Q: What is the target?

A: It is PaREP6, from the TACK group of archaea, and the sequence may be just one domain of the protein. The binder is a helical minibinder of 93 residues.

Q: The target sequence is: MSLEEWELIDEELRELRKRRADWDFIRKLSPELREAIEVYIERGDLRGAQHIADAPLDEFIEVLRRAKVWTG

The starting binder is: MSERERRIREEAREVLRELIEILEEIARTGRNPEEAREEVRRLRREEEEIDAEEARLVLATALRIISLLADPRQRDLAERAERLYREFAREYA

Backbone model:
């Protein structure tokens, strides 16, 4: 795939994460988890967000699922 | 749900199953098997919940994961995944 094709896909995925996310649920999380999820929603950087959350990968993925954030 | 939406969901599920099989092979022979297996678990949850409106993006996410986790010796697997995605996207772009 070309860089242009990947950039379009990345923008579409960012919009999907923003659209599906349960912002009321996210707002109630701890500041660290909220920041981590927002970074993931904006960037799609799972490992970077996990480091901010300071949680095991599988636990962070479950929080994303509860927040209705598309993970990928 | 319309007939077209049902067809899109069914085709996307079939493609996603194939992409998951590719990712499982990457897990077996790759450098990050635990990360790949966790991604398989997530994608299997999406298989149950694919909506026609977002089907292409679910498949694109699976393709993106495969492209990131495949090492150079697994390029044939990554290329197979891209072909599956492009065939679906061509019909439902």
């Amino acid at each position: 795939m070309s860089l242009e094709e990947w950039e379009l896909i990345d923008e579409e995925l960012r919009e999907l994460r923003k659209r599906r996310a349960d912002w009321d649920f996210i707002r109630k999380l701890s500041p660290e988890l909220r920041e981590a999820i927002e970074v993931y929603i904006e960037r799609g950087d799972l490992r970077g967000a996990q480091h901010i959350a300071d949680a095991p990968l599988d636990e962070f993925i479950e929080v994303l699922r509860r927040a209705k954030v598309w993970t990928g | 749900m319309s007939e077209r939406e049902r067809r899109i969901r069914e085709e996307a599920r079939e493609v996603l199953r194939e992409l998951i099989e590719i990712l499982e092979e990457i897990a077996r022979t790759g450098r990050n098997p635990e990360e790949a297996r966790e991604e398989v678990r997530r994608l299997r949850r999406e298989e149950e919940e694919i909506d026609a409106e977002e089907a292409r993006l679910v498949l694109a996410t699976a393709l993106r994961i495969i492209s990131l986790l495949a090492d150079p010796r697994q390029r044939d697997l990554a290329e197979r995944a891209e072909r599956l995605y492009r065939e679906f996207a061509r019909e439902y772009a």

Where do they meet?

A: The site includes the target's Met1, a helical stretch from Glu5 to Arg20, Arg65, and the tail of Trp70, Thr71 and Gly72. The binder faces it with helices 2, 3 and 4. All structures here are computed, and so is every judgment of whether binding rises, falls or holds; nothing is measured. Each variant is compared with the parent, the best design up to that point.

Q: What does changing the binder's glutamate 46 to asparagine do?

A: It is expected to enhance affinity. In helix 2, Glu46 only grazes the target's Trp70, whereas Asn46 hydrogen bonds to the backbone of the target's Gly72. An amide can donate a hydrogen bond where a carboxylate cannot, which may explain the gain. This variant becomes the parent.

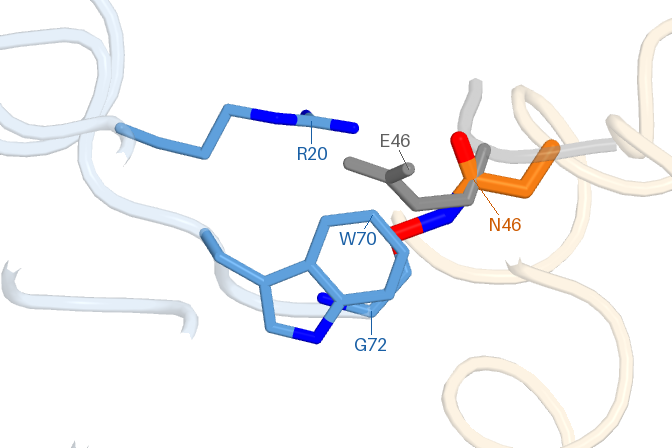
Glutamate 46 to asparagine, with the old side chain in gray, the new one in orange and the target's Arg20, Trp70 and Gly72 in blue. The close-ups each come from a single predicted structure, whose polar contacts are dashed; only those that persist from model to model count as bonds in the text.

Q: And glutamate 34 to arginine, valine 40 to isoleucine and valine 58 to alanine?

A: Predicted affinity increases greatly, and all three are carried forward. Neither Arg34 nor Ile40 makes steady contact, while Ala58 in helix 3 lies against the target's Trp70, as valine does. The binder's Glu54 gains packing with the target's Leu16 and Arg20. A smaller residue 58 may let helix 3 settle closer, but the credit belongs to the group.

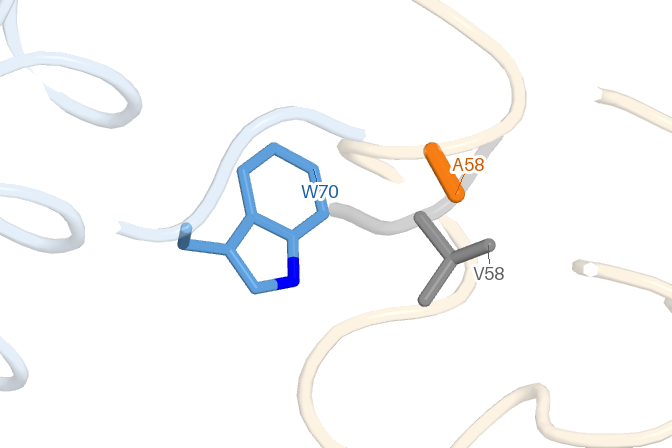
Valine 58 to alanine beside the target's Trp70.

Q: What about leucine 57 to methionine, threonine 61 to alanine and glutamate 82 to aspartate?

A: That variant ranks lower. Met57 trades the target's Leu16 for Trp70, which Ala61 also contacts. In helix 4, the shorter Asp82 gives up glutamate's hydrogen bond to the backbone of the target's Met1. Reduced reach is one possible cause.

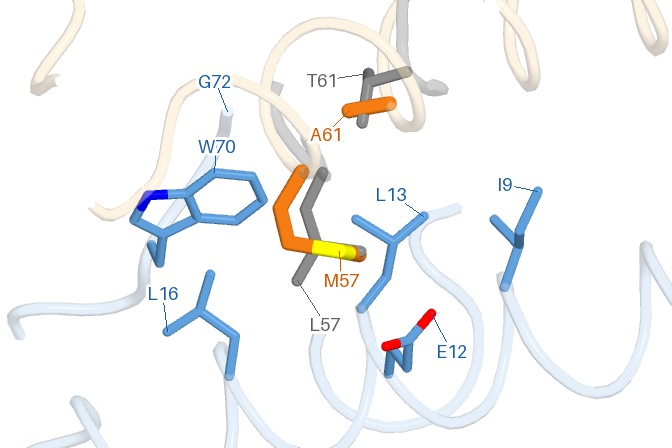
Leucine 57 to methionine and threonine 61 to alanine near the target's Leu13, Leu16 and Trp70.

Q: How do isoleucine 40 to valine, glutamate 47 to arginine and alanine 58 to valine fare?

A: They are expected to reduce affinity. Positions 40 and 47 make no steady contact. Val58 still meets the target's Trp70, but the binder's Glu54 loses the packing with Leu16 and Arg20 that arrived with Ala58. This fits a preference for alanine over valine, without isolating it.

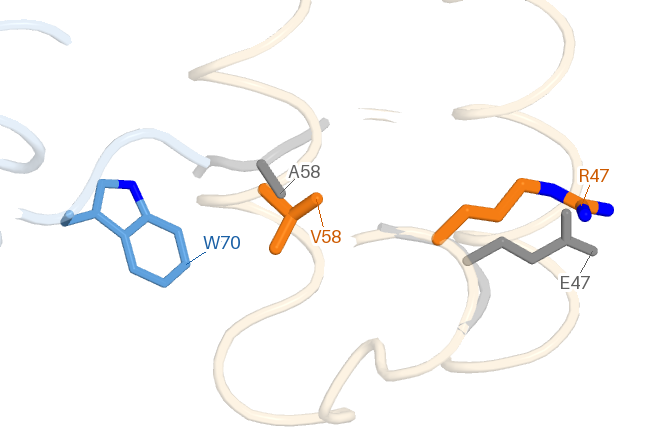
Alanine 58 to valine and glutamate 47 to arginine, with the target's Trp70.

Q: What happens with alanine 58 to leucine, arginine 64 to proline and glutamate 82 to arginine?

A: Predicted affinity is about unchanged, and the parent stays. Leu58 reaches the target's Trp70 and Gly72. Pro64 rests on the target's Met1 and Trp6 but forfeits arginine's salt bridge to Asp10, and Arg82 lets go of Met1. The binder shifts position, with its Arg45 now hydrogen bonding to the target's Thr71, so gains may offset losses.

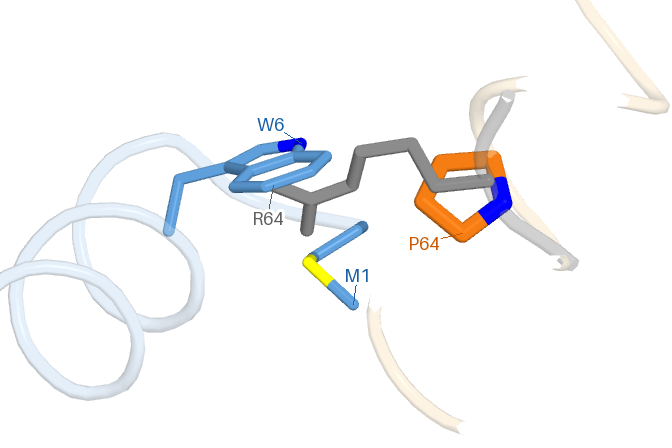
Arginine 64 to proline by the target's Met1 and Trp6, with the old binder laid onto the new pose.

Q: And aspartate 76 to glycine?

A: It ranks far lower. Neither residue has a steady partner on the target, so contacts do not explain this. Glycine's flexible backbone may destabilize helix 4.

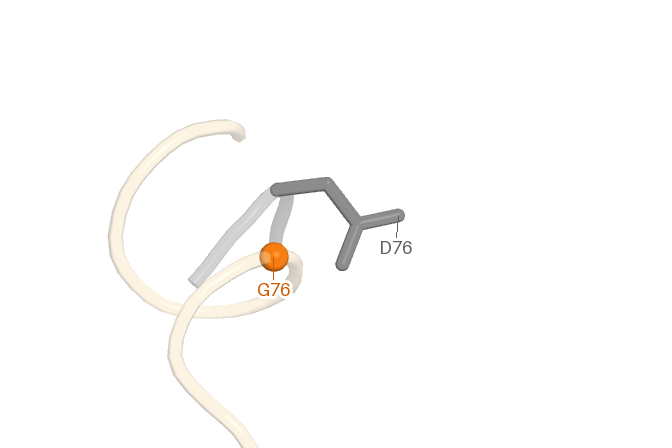
Aspartate 76 to glycine, with no target residue close enough to draw.

Q: What about arginine 9 to leucine?

A: It is expected to hurt. This helix 1 position stays clear of the target, yet the binder's Leu57 loses the target's Leu16, and its Glu54 loses packing with Arg20. The effect appears indirect, and its cause is unclear.

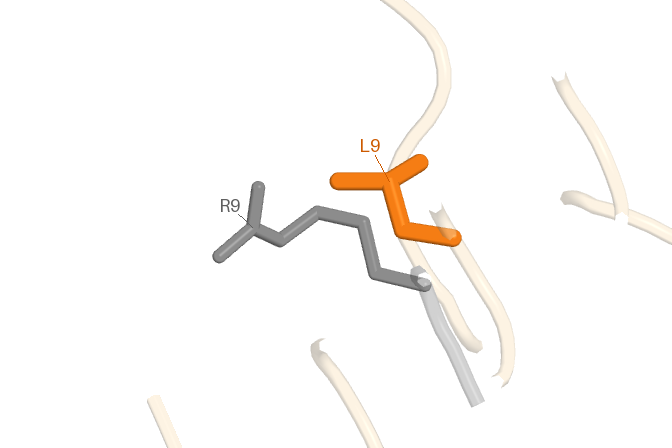
Arginine 9 to leucine, with no target residue near enough to show.

Q: How about aspartate 51 to arginine, alanine 60 to tyrosine and tyrosine 85 to methionine?

A: Predicted affinity decreases sharply. In the loop before helix 3, Arg51 puts a positive charge near the target's Arg20. Tyr60 extends alanine's contact with the target's Ile9 to Met1 and Trp6, but the binder's positions 63 and 85 both lose Met1. Repulsion and crowding could each contribute.

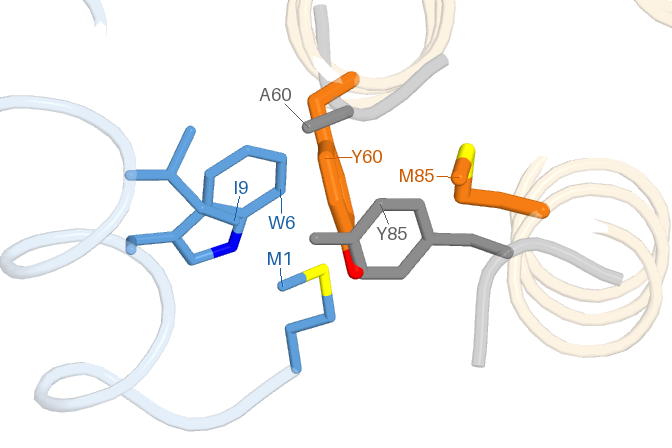
Alanine 60 to tyrosine and tyrosine 85 to methionine around the target's Met1, Trp6 and Ile9.

Q: What comes of asparagine 46 to tyrosine, leucine 57 to tryptophan and arginine 86 to histidine?

A: The variant is far inferior by the score. Tyr46 drops the hydrogen bond to the target's Gly72, and His86 replaces a salt bridge to the target's Glu5 with a hydrogen bond and packing. Trp57 adds contact with the target's Ile9, but the binder's Arg56 loses its salt bridge to Glu12. The extra nonpolar contact apparently cannot make up for these losses.

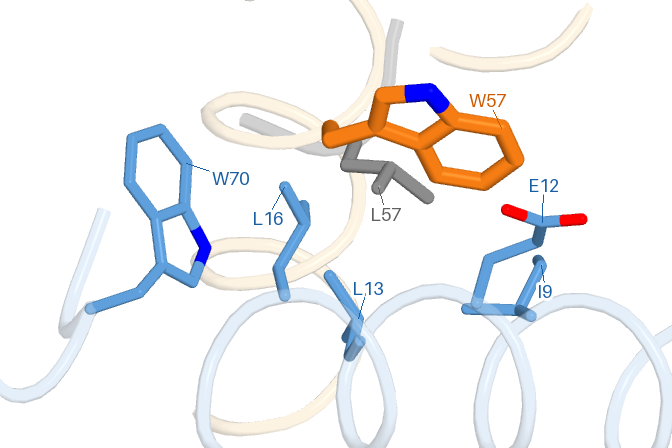
Leucine 57 to tryptophan among the target's Ile9, Glu12, Leu13 and Leu16.

Q: And glutamate 54 to isoleucine, arginine 56 to asparagine and leucine 57 to tryptophan?

A: These rank far lower, and the binder cannot be placed reliably. In the parent, Glu54 pairs with the target's Arg20 and hydrogen bonds to Trp70, while Arg56 pairs with the target's Glu12. Isoleucine and asparagine cannot form those salt bridges, and tryptophan adds bulk, but without a dependable structure the cause stays uncertain.

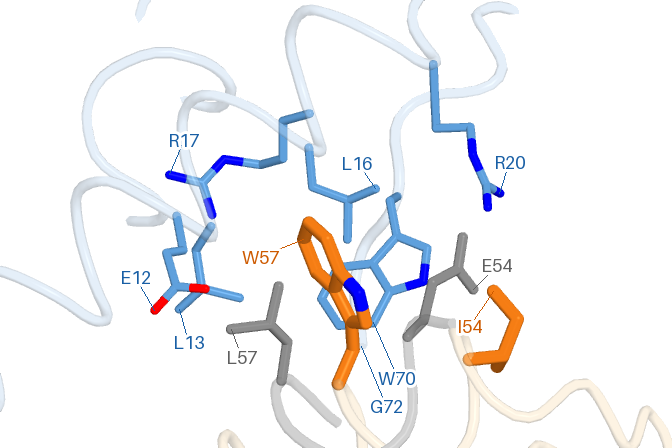
Leucine 57 to tryptophan and glutamate 54 to isoleucine, laid onto the earlier pose near the target's Leu13, Leu16, Arg20 and Trp70.

Q: What about arginine 56 to glutamate, glutamate 82 to glutamine and arginine 86 to leucine?

A: A large decrease in affinity is predicted. The three positions lose their respective target partners, Glu12, Met1 and Glu5, and the binder moves. Removing positive charges that face this acidic helix, and adding a negative one, probably spoils the electrostatic match.

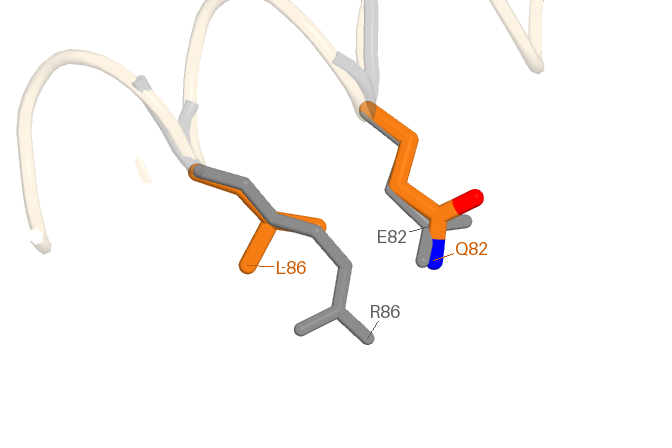
Glutamate 82 to glutamine and arginine 86 to leucine, with the old binder laid onto the new pose and no target residue close enough to draw.

Q: How do arginine 9 to leucine, glutamate 54 to glutamine and serine 67 to threonine fare?

A: They are expected to enhance affinity greatly, making this variant the parent. Gln54 still lies against the target's Arg20 and Trp70, without glutamate's salt bridge or hydrogen bond. The binder's Asn46 now packs against Trp70 and hydrogen bonds to it. Leu9 and Thr67 make no steady contact. Since Leu9 alone ranks lower, the gain presumably comes from the other substitutions or the combination.

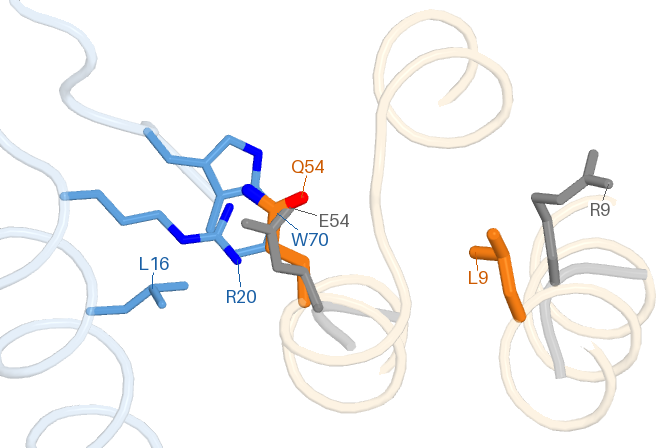
Glutamate 54 to glutamine and arginine 9 to leucine, with the target's Leu16, Arg20 and Trp70.

Q: And leucine 57 to isoleucine?

A: It ranks about level, so leucine stays. Both contact the target's Glu12, Leu13 and Trp70, and isoleucine exchanges Ile9 for Leu16. This largely nonpolar patch seems to accept either isomer.

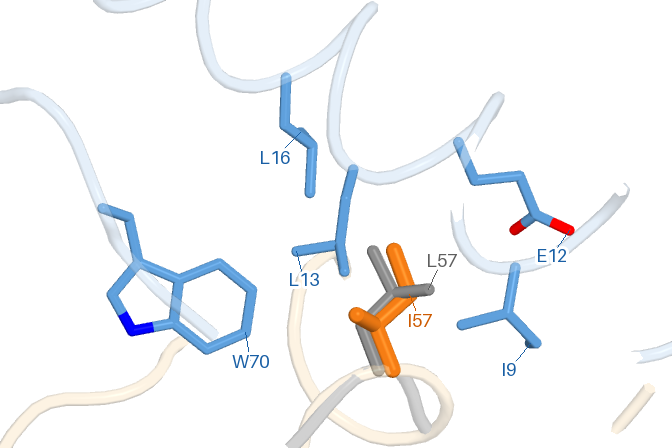
Leucine 57 to isoleucine among the target's Ile9, Glu12, Leu13, Leu16 and Trp70.

Q: What about arginine 42 to tyrosine, asparagine 46 to serine and glutamine 54 to methionine?

A: Predicted affinity decreases. Tyr42 keeps arginine's hydrogen bond to the backbone of the target's Thr71 and adds further bonds and packing along the tail. However, the short Ser46 loses its hydrogen bonds to the target's Trp70 and Gly72, and Met54 leaves Arg20. Those losses may outweigh what tyrosine adds.

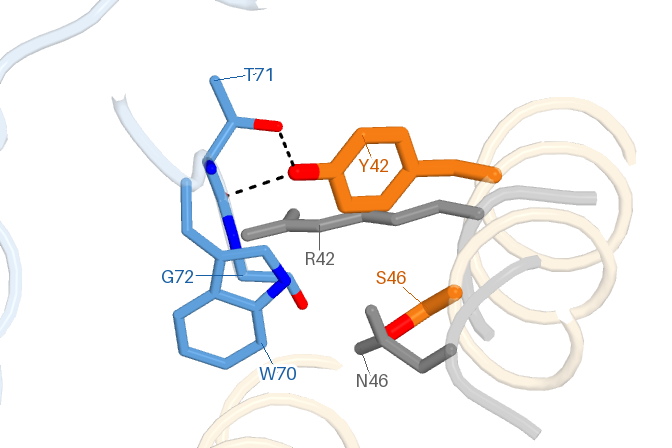
Arginine 42 to tyrosine and asparagine 46 to serine beside the target's Trp70, Thr71 and Gly72.

Q: What does alanine 58 to isoleucine do?

A: It is expected to hurt badly. Ile58 still touches the target's Trp70, but the binder's Asn46 loses its hold on that residue. Like valine, isoleucine branches next to the backbone and may crowd the ring. Size alone is a weaker explanation, since leucine is tolerated in a variant with a shifted pose.

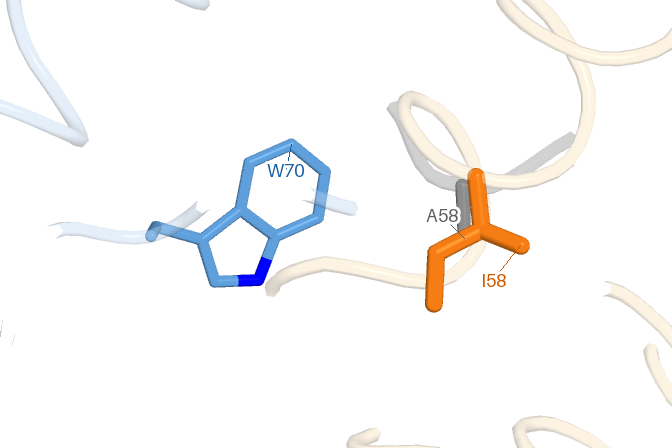
Alanine 58 to isoleucine against the target's Trp70.

Q: How about arginine 45 to lysine, arginine 56 to histidine and leucine 57 to isoleucine?

A: This variant ranks far lower and has no trustworthy bound structure. Ile57 is neutral alone, and Lys45 retains the positive charge that the parent holds near the target's Arg65. Suspicion falls on His56, a shorter, mostly uncharged replacement for the partner of the target's Glu12, though it is not tested separately.

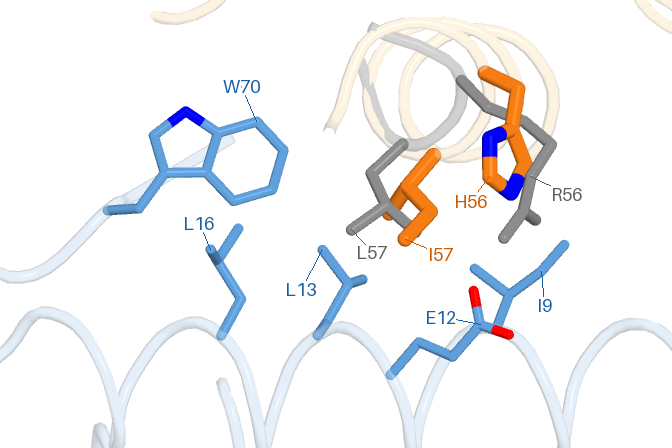
Leucine 57 to isoleucine and arginine 56 to histidine near the target's Glu12, Leu13 and Leu16.

Q: And aspartate 51 to asparagine?

A: Predicted affinity decreases steeply. In this parent, Asp51 forms a salt bridge with the target's Arg20, which Asn51 merely brushes. The binder's Asn46 also loses Trp70. The two side chains are nearly the same shape, so charge is probably what matters.

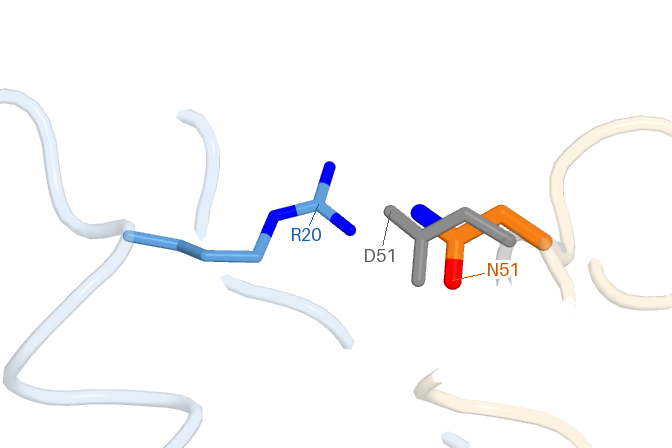
Aspartate 51 to asparagine beside the target's Arg20.

Q: What about threonine 61 to tyrosine?

A: It is expected to leave affinity much the same, and threonine remains. Both side chains rest on the target's Gly72, suggesting that there is room for a ring but little for it to gain.

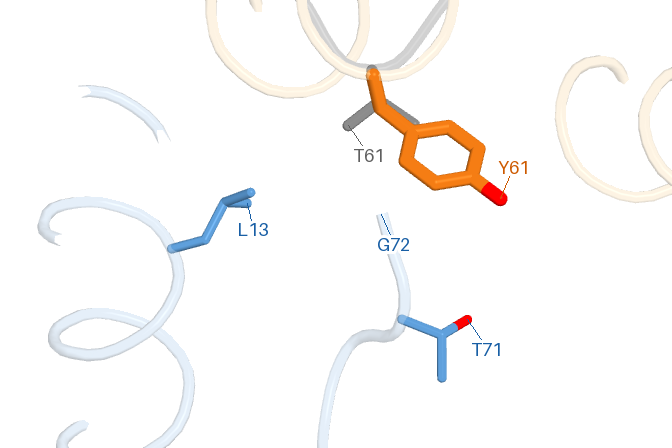
Threonine 61 to tyrosine near the target's Leu13, Thr71 and Gly72.

Q: What happens with arginine 42 to leucine, glutamate 53 to glutamine and leucine 57 to isoleucine?

A: The result is much inferior by the score. Leu42 swaps the backbone hydrogen bond for packing against the target's Ile61 and Thr71. Gln53 loses glutamate's salt bridges to the target's Arg19 and Arg20, and its contact with Leu16. The pose moves, and the binder's Glu49 and Asp51 lose their salt bridges too. With Ile57 neutral alone, position 42 or 53 is the likelier cause.

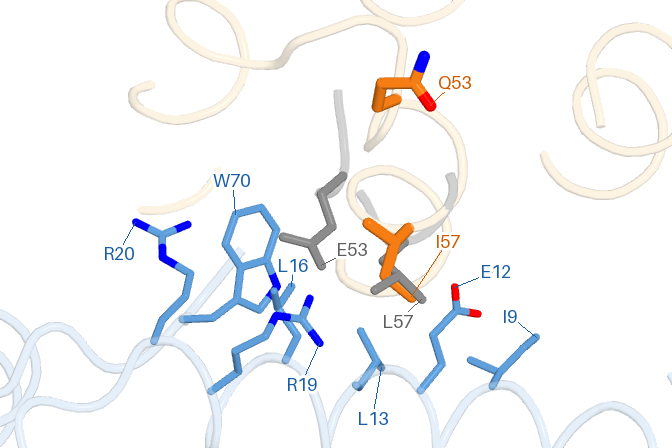
Leucine 57 to isoleucine and glutamate 53 to glutamine near the target's Leu16, Arg19 and Arg20.

Q: Which design is best overall?

A: The parent that combines Leu9, Arg34, Ile40, Asn46, Gln54, Ala58 and Thr67. It ranks far higher than the starting design, and its interface is predicted with confidence.

Its sequence is: MSERERRILEEAREVLRELIEILEEIARTGRNPREAREEIRRLRRNEEEIDAEQARLALATALRIITLLADPRQRDLAERAERLYREFAREYA

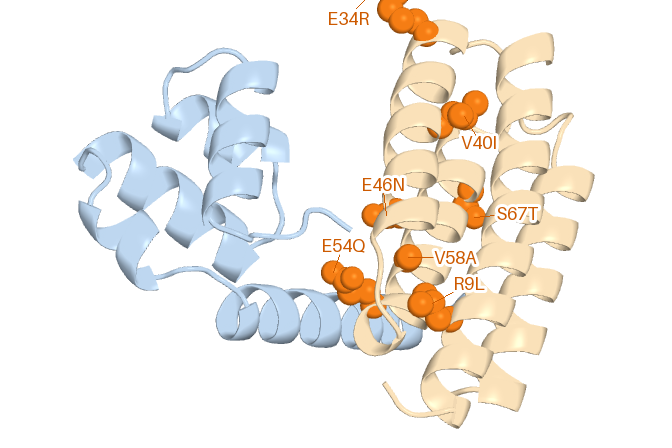
The final complex, with the target in pale blue, the binder in pale orange and the side chains that differ from the start as orange spheres.

Q: What does this target want from a binder?

A: The predictions favor a nonpolar center with matched charges around it. On the binder, leucine or isoleucine at 57 covers the patch around the target's Leu13, Ala60 meets Ile9, and Leu63 and Tyr85 cover Met1, whose backbone bonds to Glu82. At the target's tail, the binder does best with Ala58 and Gln54 against Trp70, Asn46 hydrogen bonding to Trp70 and Gly72, and Arg42 bonding to Thr71. Position 61 takes threonine or tyrosine.

The binder's Arg56, Arg64 and Arg86 pair with the target's Glu12, Asp10 and Glu5. Its acidic Asp51 and Glu53 face the target's Arg19 and Arg20, and its Glu49 pairs with Arg65.

Single substitutions argue against removing the charge at 51, placing isoleucine at 58, or placing glycine at 76, even though 76 is away from the interface. Grouped substitutions warn, less directly, against replacing Asn46, Glu53, Arg56 or Arg86, and against valine at 58 or large aromatic rings at 57 and 60.